The starting design was a 94-residue helical minibinder directed at taurine dioxygenase from Actinomycetes.

Target sequence: MSQNAHGNPADIQVSPASGYVGAHVRGVRLGDSLDEPTFTAVRRALDRYRVLFFRRQFLTHAQQTRLARRFGPLAPPHPWQPPAPDHPFVHRLITGAGTPRTPEERHRARWRSPGFLSGWHADITAAVDPPSLCVLRAERVTSRGGDTTWADLVTAYEQLSAPLRRLVDELTAEHRYLVGYVPFGVLDTAARTALDAGLVAHHPVVRVLPESGLRALFVNPAFTSHINELTPPESRYVLDLLFAHLTRPEFGVRHHWEAGDVAIWDNRATAHLAPEDHEHLGEEREMYRVFVAGSPAVGPDGRTSAALSGERYQTAVPPEHQAADDPAEQAPDASADRPAGG

Starting binder: SFDELIERLVYEDLSSEEAYKVMQEILEILREEHKKKEYTEEQDKKSEKALEKIEKNIEKFKKADPGSEETKLLLKVIIFQAFILYATFTIDLI

Predicted starting complex, target first:
């Protein structure tokens, strides 16, 4: 039986971080092999608060991968983000170094598209089987700024009026990779048909979480292109209403990163917002992320997600590609040597 | 900048020759941004395919009749492809 620092299993402290979503967890070393009572307590806290924060963990790539695997099979590497050396399931996310964009350039970029301007998203929802949860660690942080915000999609659903809940319970939406970064309305049906977007999926607008039966408002500005059952103008207005609603500060939690921090969140039940307040500092921000495999969404009436284009985002890794259960210490990661941007 | 070039394609009444030149500048920016990170060999192949698809559409645009429905469709497709790939290479989503 694995034990915490004082030999008392499942003696962790869980402190809510906001009114609805997010909790700080103390009294656990995620780098150790967690015993079942401790892991169960962490899993329970995740189910309740949808995102958890752990200070001063300082995980290695191997430790982070082992931790993620406790929650389920790992999802395949991100198709577009480079992996950490020798760790194909650990996504290396380095930003902030290089020539900063001018304030005008940043402001102009933010005004082009509702998805781009907000930046709110859940990861990989263009896939029919998006990751179920994410484990993120902070290796290097900026001197200020750089906070990440999560929105609670369960509370967002529950706080809709009863008529709107009934409406959205009946709807499905198309998700395309990063479609929210293109101005809505520029891409008509003919252009959309001609575009090879890779992954395209339809999801229920409302997703039922199997562990609890709770419902989450499963849309996001970055990937959700339209609501299938509505006319184009109706879809735009309803999505704009839903996006304004789910991003209300009351439904969110903001986390200020410190080096060694770990966050674990339910990708089926939250959206998150990347920071845009630190680029001008010219400081590197270095994060590492692992995805846990997910499954197609199931709506309140039992309808399930459908893939319309592209390969499935696999929910399981072939056995020959699984990392060893307890690999030896890995080579030092390359985070200290990240080049500045161009 | 990328944003300024896209605004020219979207909002200015460019000739086909002018639009072609702007599209080539956009493609060059996309290639420069891709080179800033160390991708896997498989990821590089995906990016090369995406860049080649944009390049092919730009050449089709140059060869098509100015003002035709084909050139109008190609313009929209090229803009969309460029936005997606630029965001893929440059945006921190966490």
């Amino acid at each position: 039986m694995s034990q915490n620092a004082h030999g008392n299993p499942a003696d962790i402290q869980v402190s809510p971080a906001s009114g609805y979503v997010g909790a700080h967890v103390r009294g656990v070393r995620l780098g150790d092999s967690l015993d079942e009572p401790t892991f169960t307590a962490v899993r329970r806290a995740l189910d309740r608060y949808r995102v958890l924060f752990f200070r001063r963990q300082f995980l290695t790539h191997a430790q982070q991968t082992r931790l993620a695997r406790r929650f389920g099979p790992l999802a395949p590497p991100h198709p577009w983000q480079p992996p950490a050396p020798d760790h194909p399931f650990v996504h290396r996310l380095i930003t902030g170094a290089g020539t900063p964009r001018t304030p005008e350039e940043r402001h102009r970029a933010r005004w082009r598209s509702p998805g781009f301007l907000s930046g709110w998203h859940a990861d990989i929802t263009a896939a029919v089987d998006p990751p179920s949860l994410c484990v993120l660690r902070a290796e290097r942080v900026t001197s200020r700024g750089g906070d990440t915000t999560w929105a609670d999609l369960v509370t967002a659903y529950e706080q809709l009026s009863a008529p709107l809940r009934r409406l959205v319970d009946e709807l499905t939406a198309e998700h395309r990779y990063l479609v929210g970064y293109v101005p809505f309305g520029v891409l008509d049906t003919a252009a959309r048909t001609a575009l090879d977007a890779g992954l395209v999926a339809h999801h229920p607008v409302v997703r039922v979480l199997p562990e609890s039966g709770l419902r989450a408002l499963f849309v996001n500005p970055a990937f959700t292109s339209h609501i299938n059952e509505l006319t184009p103008p109706e879809s735009r207005y309803v999505l704009d209403l839903l996006f304004a609603h789910l991003t209300r500060p009351e439904f969110g939690v903001r986390h200020h990163w410190e080096a060694g921090d770990v966050a674990i969140w339910d990708n089926r039940a939250t959206a998150h917002l990347a920071p845009e307040d630190h680029e001008h500092l010219g400081e590197e921000r270095e994060m590492y992320r692992v995805f846990v495999a997910g499954s197609p969404a199931v709506g309140p009436d039992g309808r399930t997600s459908a893939a319309l284009s592209g390969e499935r985002y696999q929910t399981a890794v072939p056995p020959e590609h699984q990392a060893a259960d307890d690999p030896a210490e890995q080579a030092p990661d390359a985070s200290a040597d990240r080049p500045a941007g161009g | 900048s990328f944003d300024e070039l896209i605004e020219r394609l979207v909002y200015e009444d460019l000739s086909s020759e002018e639009a072609y030149k702007v599209m080539q500048e956009i493609l060059e920016i996309l290639r420069e941004e891709h080179k800033k990170k160390e991708y896997t060999e498989e990821q590089d192949k995906k990016s090369e395919k995406a860049l080649e698809k944009i390049e092919k559409n730009i050449e089709k645009f140059k060869k098509a009749d100015p003002g035709s429905e084909e050139t109008k469709l190609l313009l929209k497709v090229i803009i969309f492809q460029a936005f997606i790939l630029y965001a893929t290479f440059t945006i921190d989503l966490i």

Binder helix 4 lay along a largely hydrophobic stretch of the target, from Y177 to L195. Beyond it, the binder's tail, I91 to I94, reached in toward target H121, H272 and R285. Helix 3 and the preceding loop met the target loop around W80, while D3 and E7 of helix 1 paired with target R112 and R108. All structures and binding changes described here came from computation, and none was measured.

## Step 1: K76A and L93F

Together, K76A and L93F were predicted to be damaging. Binder K76 had formed a salt bridge with target D188, while L93 had rested against target H121 and Y181, its backbone hydrogen bonded to H121 and H272. The variant could not be placed reliably, and either the lost charge or the bulkier ring might have been responsible.

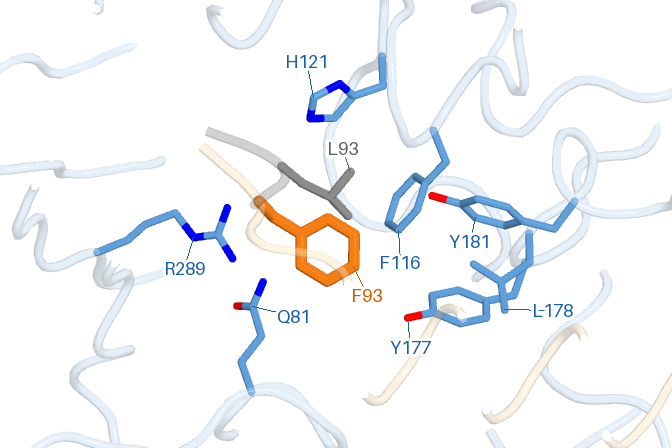
L93F is shown with the old side chain in gray, the new one in orange, and target residues including H121, L178 and Y181 in blue. Here and below, any dashes link polar atoms that lie close in one sampled model; the text goes by what most predictions agree on, which may be fewer bonds.

## Step 2: E38R

With E38R, computed binding went down. The binder's loop glutamate had only grazed target P82, and the variant had no dependable placement. That faint contact explains little, although an arginine here might be repelled by nearby target R92.

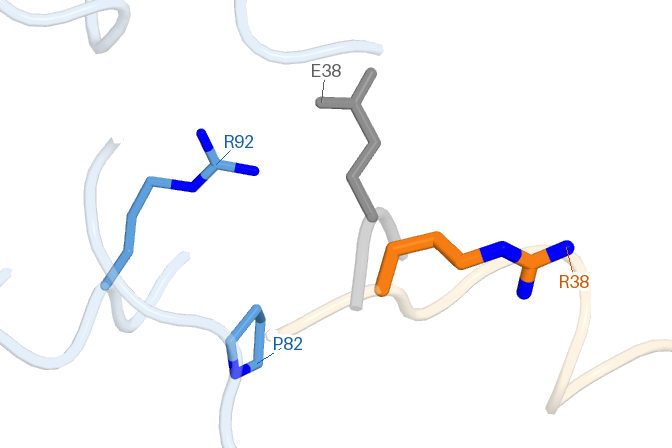
E38R is overlaid on the parent's pose beside target P82 and R92.

## Step 3: L93H

L93H made the design less likely to bind, by the model. Its position on the target became uncertain, leaving no new contacts to interpret. A polar, rigid imidazole may be a poor substitute for leucine against target H121 and Y181.

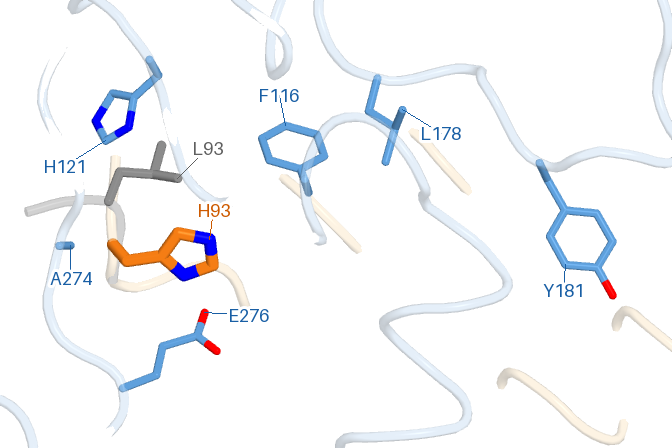
L93H appears among target F116, H121, L178 and Y181.

## Step 4: F83Q

Computed binding also fell with F83Q. The phenylalanine on binder helix 4 had leaned against target R112 and P183, and no trustworthy arrangement emerged for the glutamine variant. A long polar side chain may have been awkward on this mostly nonpolar patch.

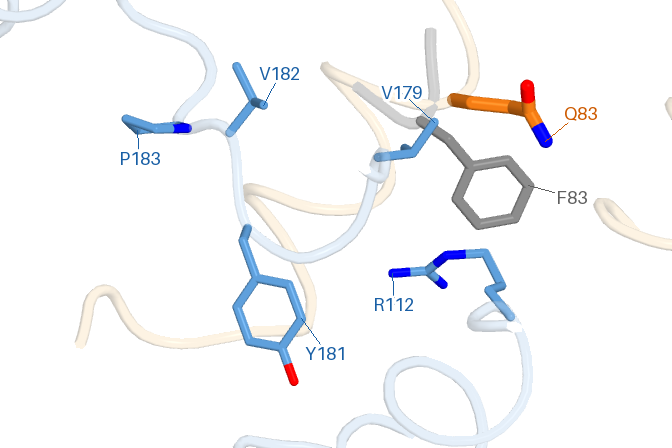
F83Q is drawn with target R112, Y181, V182 and P183.

## Step 5: I94W

I94W was predicted to be damaging. The binder's terminal isoleucine had nestled against target L93 and L136, with a backbone hydrogen bond to target R285. An indole may be too large for that space, though the variant's placement was too uncertain to tell.

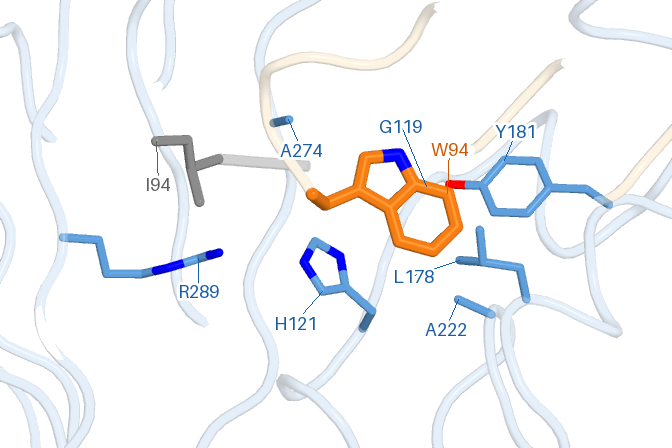
I94W is superimposed on the parent's pose near target H121, Y181 and R289.

## Step 6: K37A and F80A

Computed binding went up sharply with K37A and F80A. Binder K37 had touched target P82, whereas the alanine had no steady partner. Binder F80 had spanned target V182, L187 and L195, and A80 kept only V182. Elsewhere, binder Y39 gained a hydrogen bond to the target W80 backbone and K46 met target P79, while F83 left target R112.

Removing a large ring perhaps let helix 4 seat more comfortably, but neither mutation was tested alone. This variant became the parent sequence.

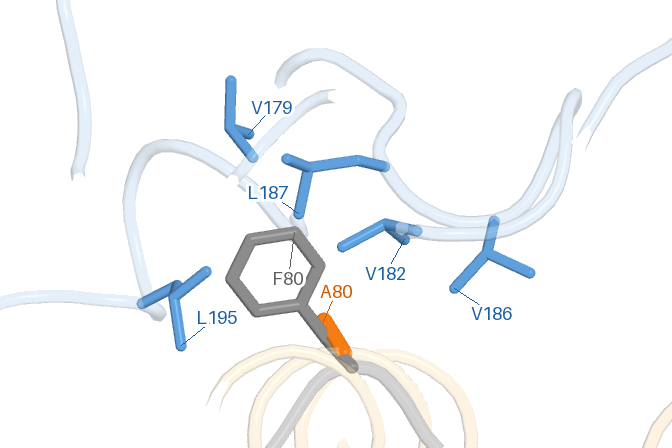
F80A faces target V182, L187 and L195.

## Step 7: A87S and I94K

The pair A87S and I94K left the design far less likely to bind, by the model. In the parent sequence, A87 had touched target Y181, and I94 had lain against target L93, L136 and R289. The variant had no reliable placement. Both mutations made nonpolar contact residues polar, and lysine might also be repelled by the target's arginines, but their effects could not be separated.

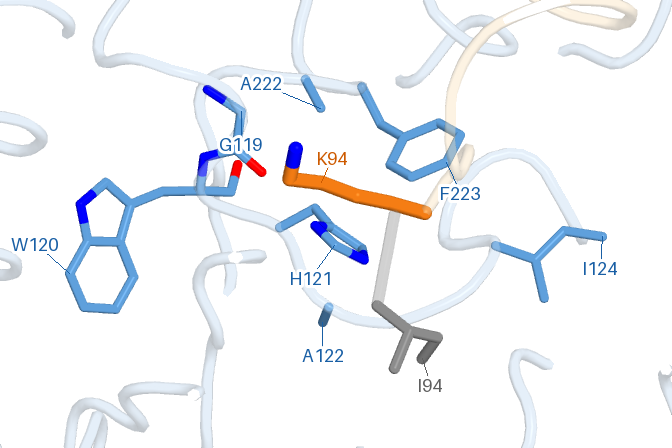
I94K is laid onto the parent's pose near target W120, H121 and F223.

## Step 8: T40I and T88Y

T40I with T88Y was predicted to be severely damaging. Both binder positions kept their partners, target P83 for residue 40 and target W80 and Y177 for residue 88. The binder shifted, however, and its Y39 lost both its packing and its hydrogen bond with target W80. Making room for the new tyrosine could have caused this, although I40 may have contributed.

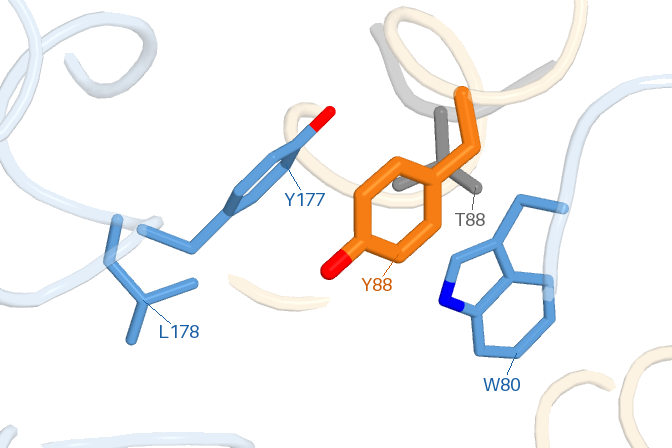
T88Y is shown beside target W80, Y177 and L178.

## Step 9: L73M and I84W

Computed binding dropped steeply with L73M and I84W. Binder L73 had covered target A190, A191 and A194, while methionine only brushed A190. Binder residue 84 traded target V179 and V182 for a broader surface including W80, Y177 and L195, plus a hydrogen bond to the Y177 backbone. Meanwhile, binder Y39 lost its hydrogen bond to target W80, and K46 its salt bridge with target E311. The tryptophan's new contacts apparently did not repay the pair's losses.

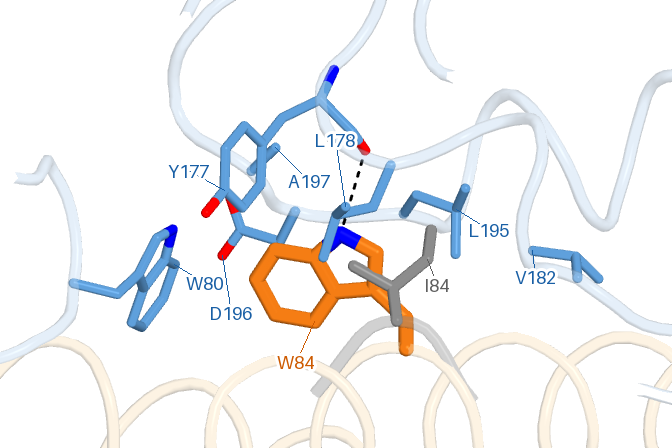
I84W is surrounded by target W80, Y177, L178 and L195.

## Step 10: K76R

K76R was predicted to be tolerated, with essentially no change. The arginine preserved the salt bridge with target D188 and lay against target V186 instead of A191, suggesting that either positive side chain could serve. Binder E38 also gained a salt bridge with target R92. The parent sequence kept its lysine.

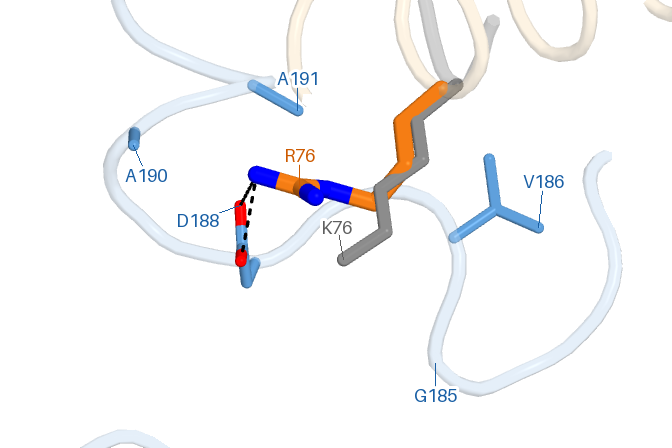
K76R is drawn near target V186, D188 and A191.

## Step 11: L85Q

L85Q was predicted to be advantageous. The helix 4 leucine had pressed against target W80, which glutamine scarcely reached. Binder E38 gained the salt bridge with target R92, while binder K46 and L93 lost contact with target W80 and Y181, respectively. A polar residue may suit this edge of the interface, but the contacts give no clear explanation, since the same bridge appeared without benefit in step 10. Q85 joined the parent sequence.

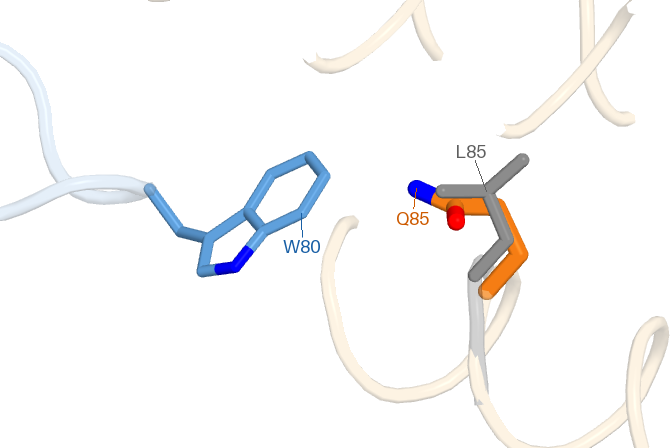
L85Q sits next to target W80.

## Step 12: L73E and F83V

By the model, L73E and F83V made binding much less likely. Binder E73 lost the leucine's hold on target A190, A191 and A194, a patch offering nothing to complement a charge. Binder residue 83 exchanged target F116, V182 and P183 for Y181, and the whole binder shifted. Either mutation could have driven the decline.

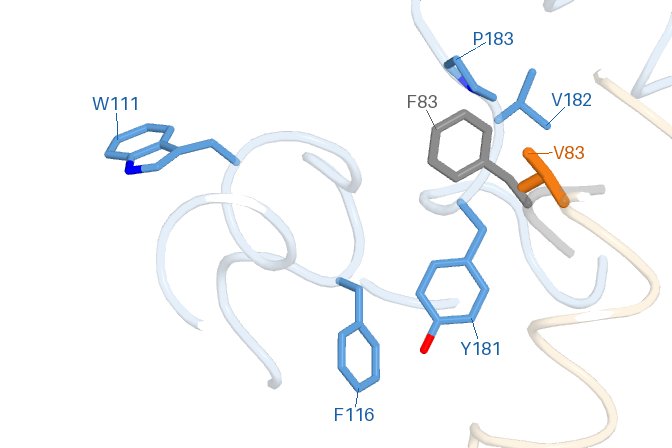
F83V appears with target F116, Y181, V182 and P183.

## Step 13: Q43V and Q85L

Q43V combined with the reversion Q85L sent computed binding far down. Binder Q43 had hydrogen bonded to the backbone of target H78 and Q81, which a valine side chain cannot do, and V43 merely touched Q81. The restored binder L85 made no steady contact, and the salt bridges to target R92 and E311 disappeared. Losing the hydrogen bonds probably added to the cost of undoing step 11.

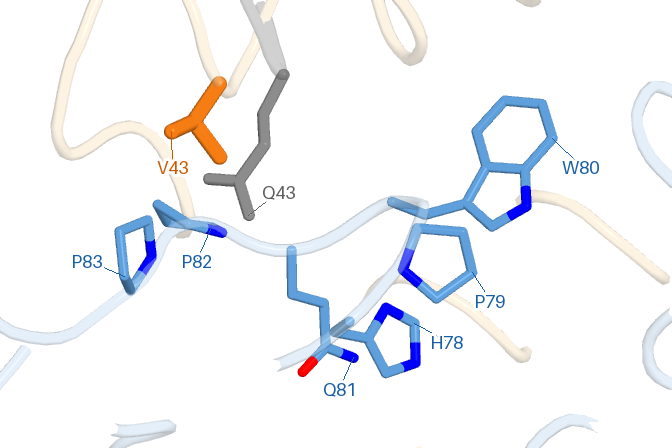
Q43V lies along the target loop from H78 to P83.

## Step 14: E38V and K53R

E38V and K53R together were predicted to be strongly damaging. Binder residue 38 lost its salt bridge with target R92 and only skimmed target P82. At binder position 53, arginine formed a salt bridge with target D196 but lacked the lysine's hydrogen bond to the target A197 backbone. This step alone could not apportion the loss.

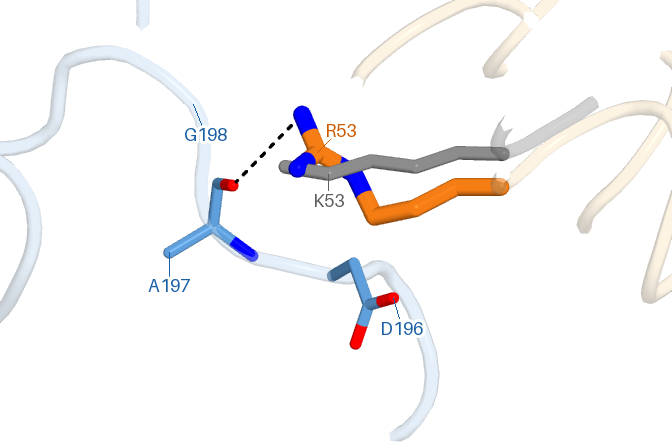
K53R is shown beside target D196, A197 and G198.

## Step 15: D92T

D92T lowered computed binding. Both side chains contacted target T95, and the only contact lost was between binder I94 and target M287. The tail's negative charge may be useful near the target's arginines, though these contacts did not establish that.

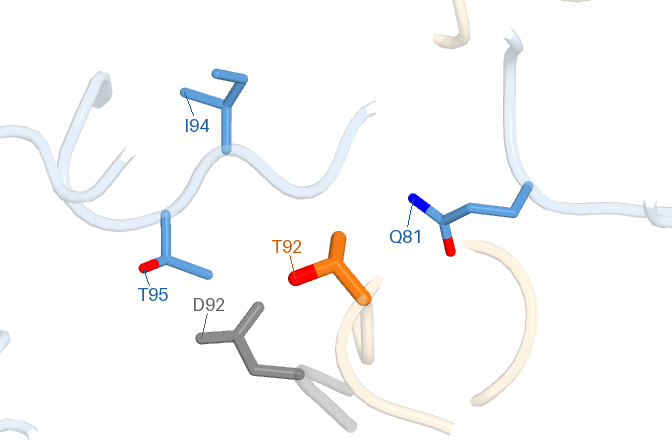
D92T is drawn with target Q81, I94 and T95.

## Step 16: E38V

On its own, E38V made the design far less likely to bind, by the model. The salt bridge with target R92 again gave way to a glancing touch of P82. Binder helix 1 picked up contacts with target F184, while binder A80 and A87 lost target L187 and Y181. E38V was thus sufficient for a large predicted loss without K53R. Taken with E38R, this suggests a preference for a negative charge here.

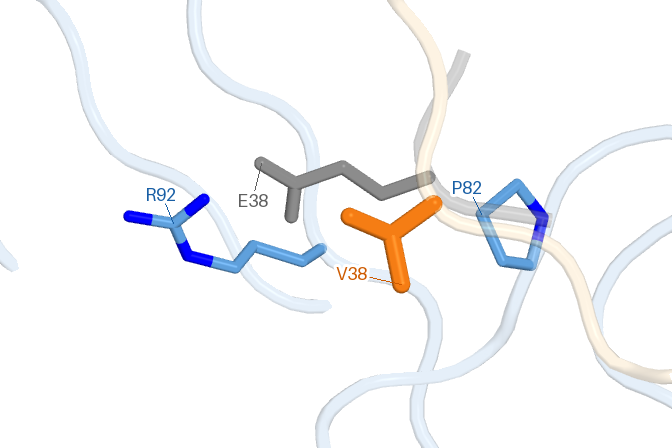
E38V appears beside target P82 and R92.

## Step 17: F83S

Computed binding went up with F83S. The ring had contacted target F116, V182 and P183, and serine retained only V182. Binder V10 now reached target P183, D3 met target A109, and K53 swapped its hydrogen bond to target A197 for a salt bridge with D196. A small side chain may have let helix 1 settle closer, which the longer glutamine might not have allowed. That comparison is tentative, since glutamine was tried in an earlier parent sequence, and the fairly small valine only alongside L73E. F83S was kept.

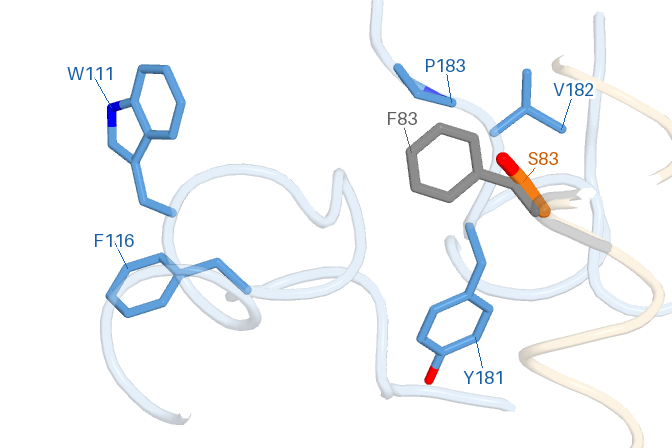
F83S is shown with target F116, Y181, V182 and P183.

## The final design

The best design carried K37A, F80A, F83S and L85Q. It had a confidently modelled interface and was predicted to be far more likely to bind than the start.

Final binder: SFDELIERLVYEDLSSEEAYKVMQEILEILREEHKKAEYTEEQDKKSEKALEKIEKNIEKFKKADPGSEETKLLLKVIIAQASIQYATFTIDLI

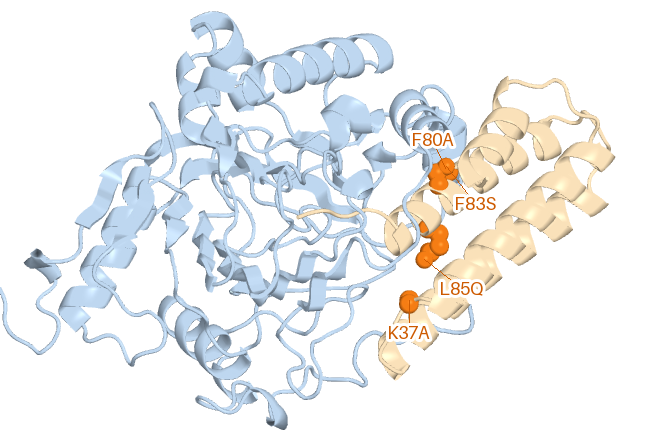
The final complex has the target in pale blue, the binder in pale orange, and side chains that differ from the start as orange spheres.

## What this target wants

Along binder helix 4, the predictions favored modest side chains: L73 on the target's alanine patch, A80 and S83 against target V182, and I84, A87 and T88 along target Y177 to V182. Glutamine was preferred to leucine at 85. Designs with aromatics at 80, 84 or 88 fared worse, though those positions were changed only in pairs, and a larger contact surface was no guarantee of better computed binding.

Around that helix, the favored designs had matched polar partners: an acid at binder 38 for target R92, glutamine at 43 for the backbone of target H78 and Q81, and lysine or arginine at 76 for target D188. In the binder's tail, the predictions favored aspartate at 92 followed by the aliphatic L93 and I94. They argued most directly against removing the negative charge at 38 or 92, and against putting rings in the last two positions.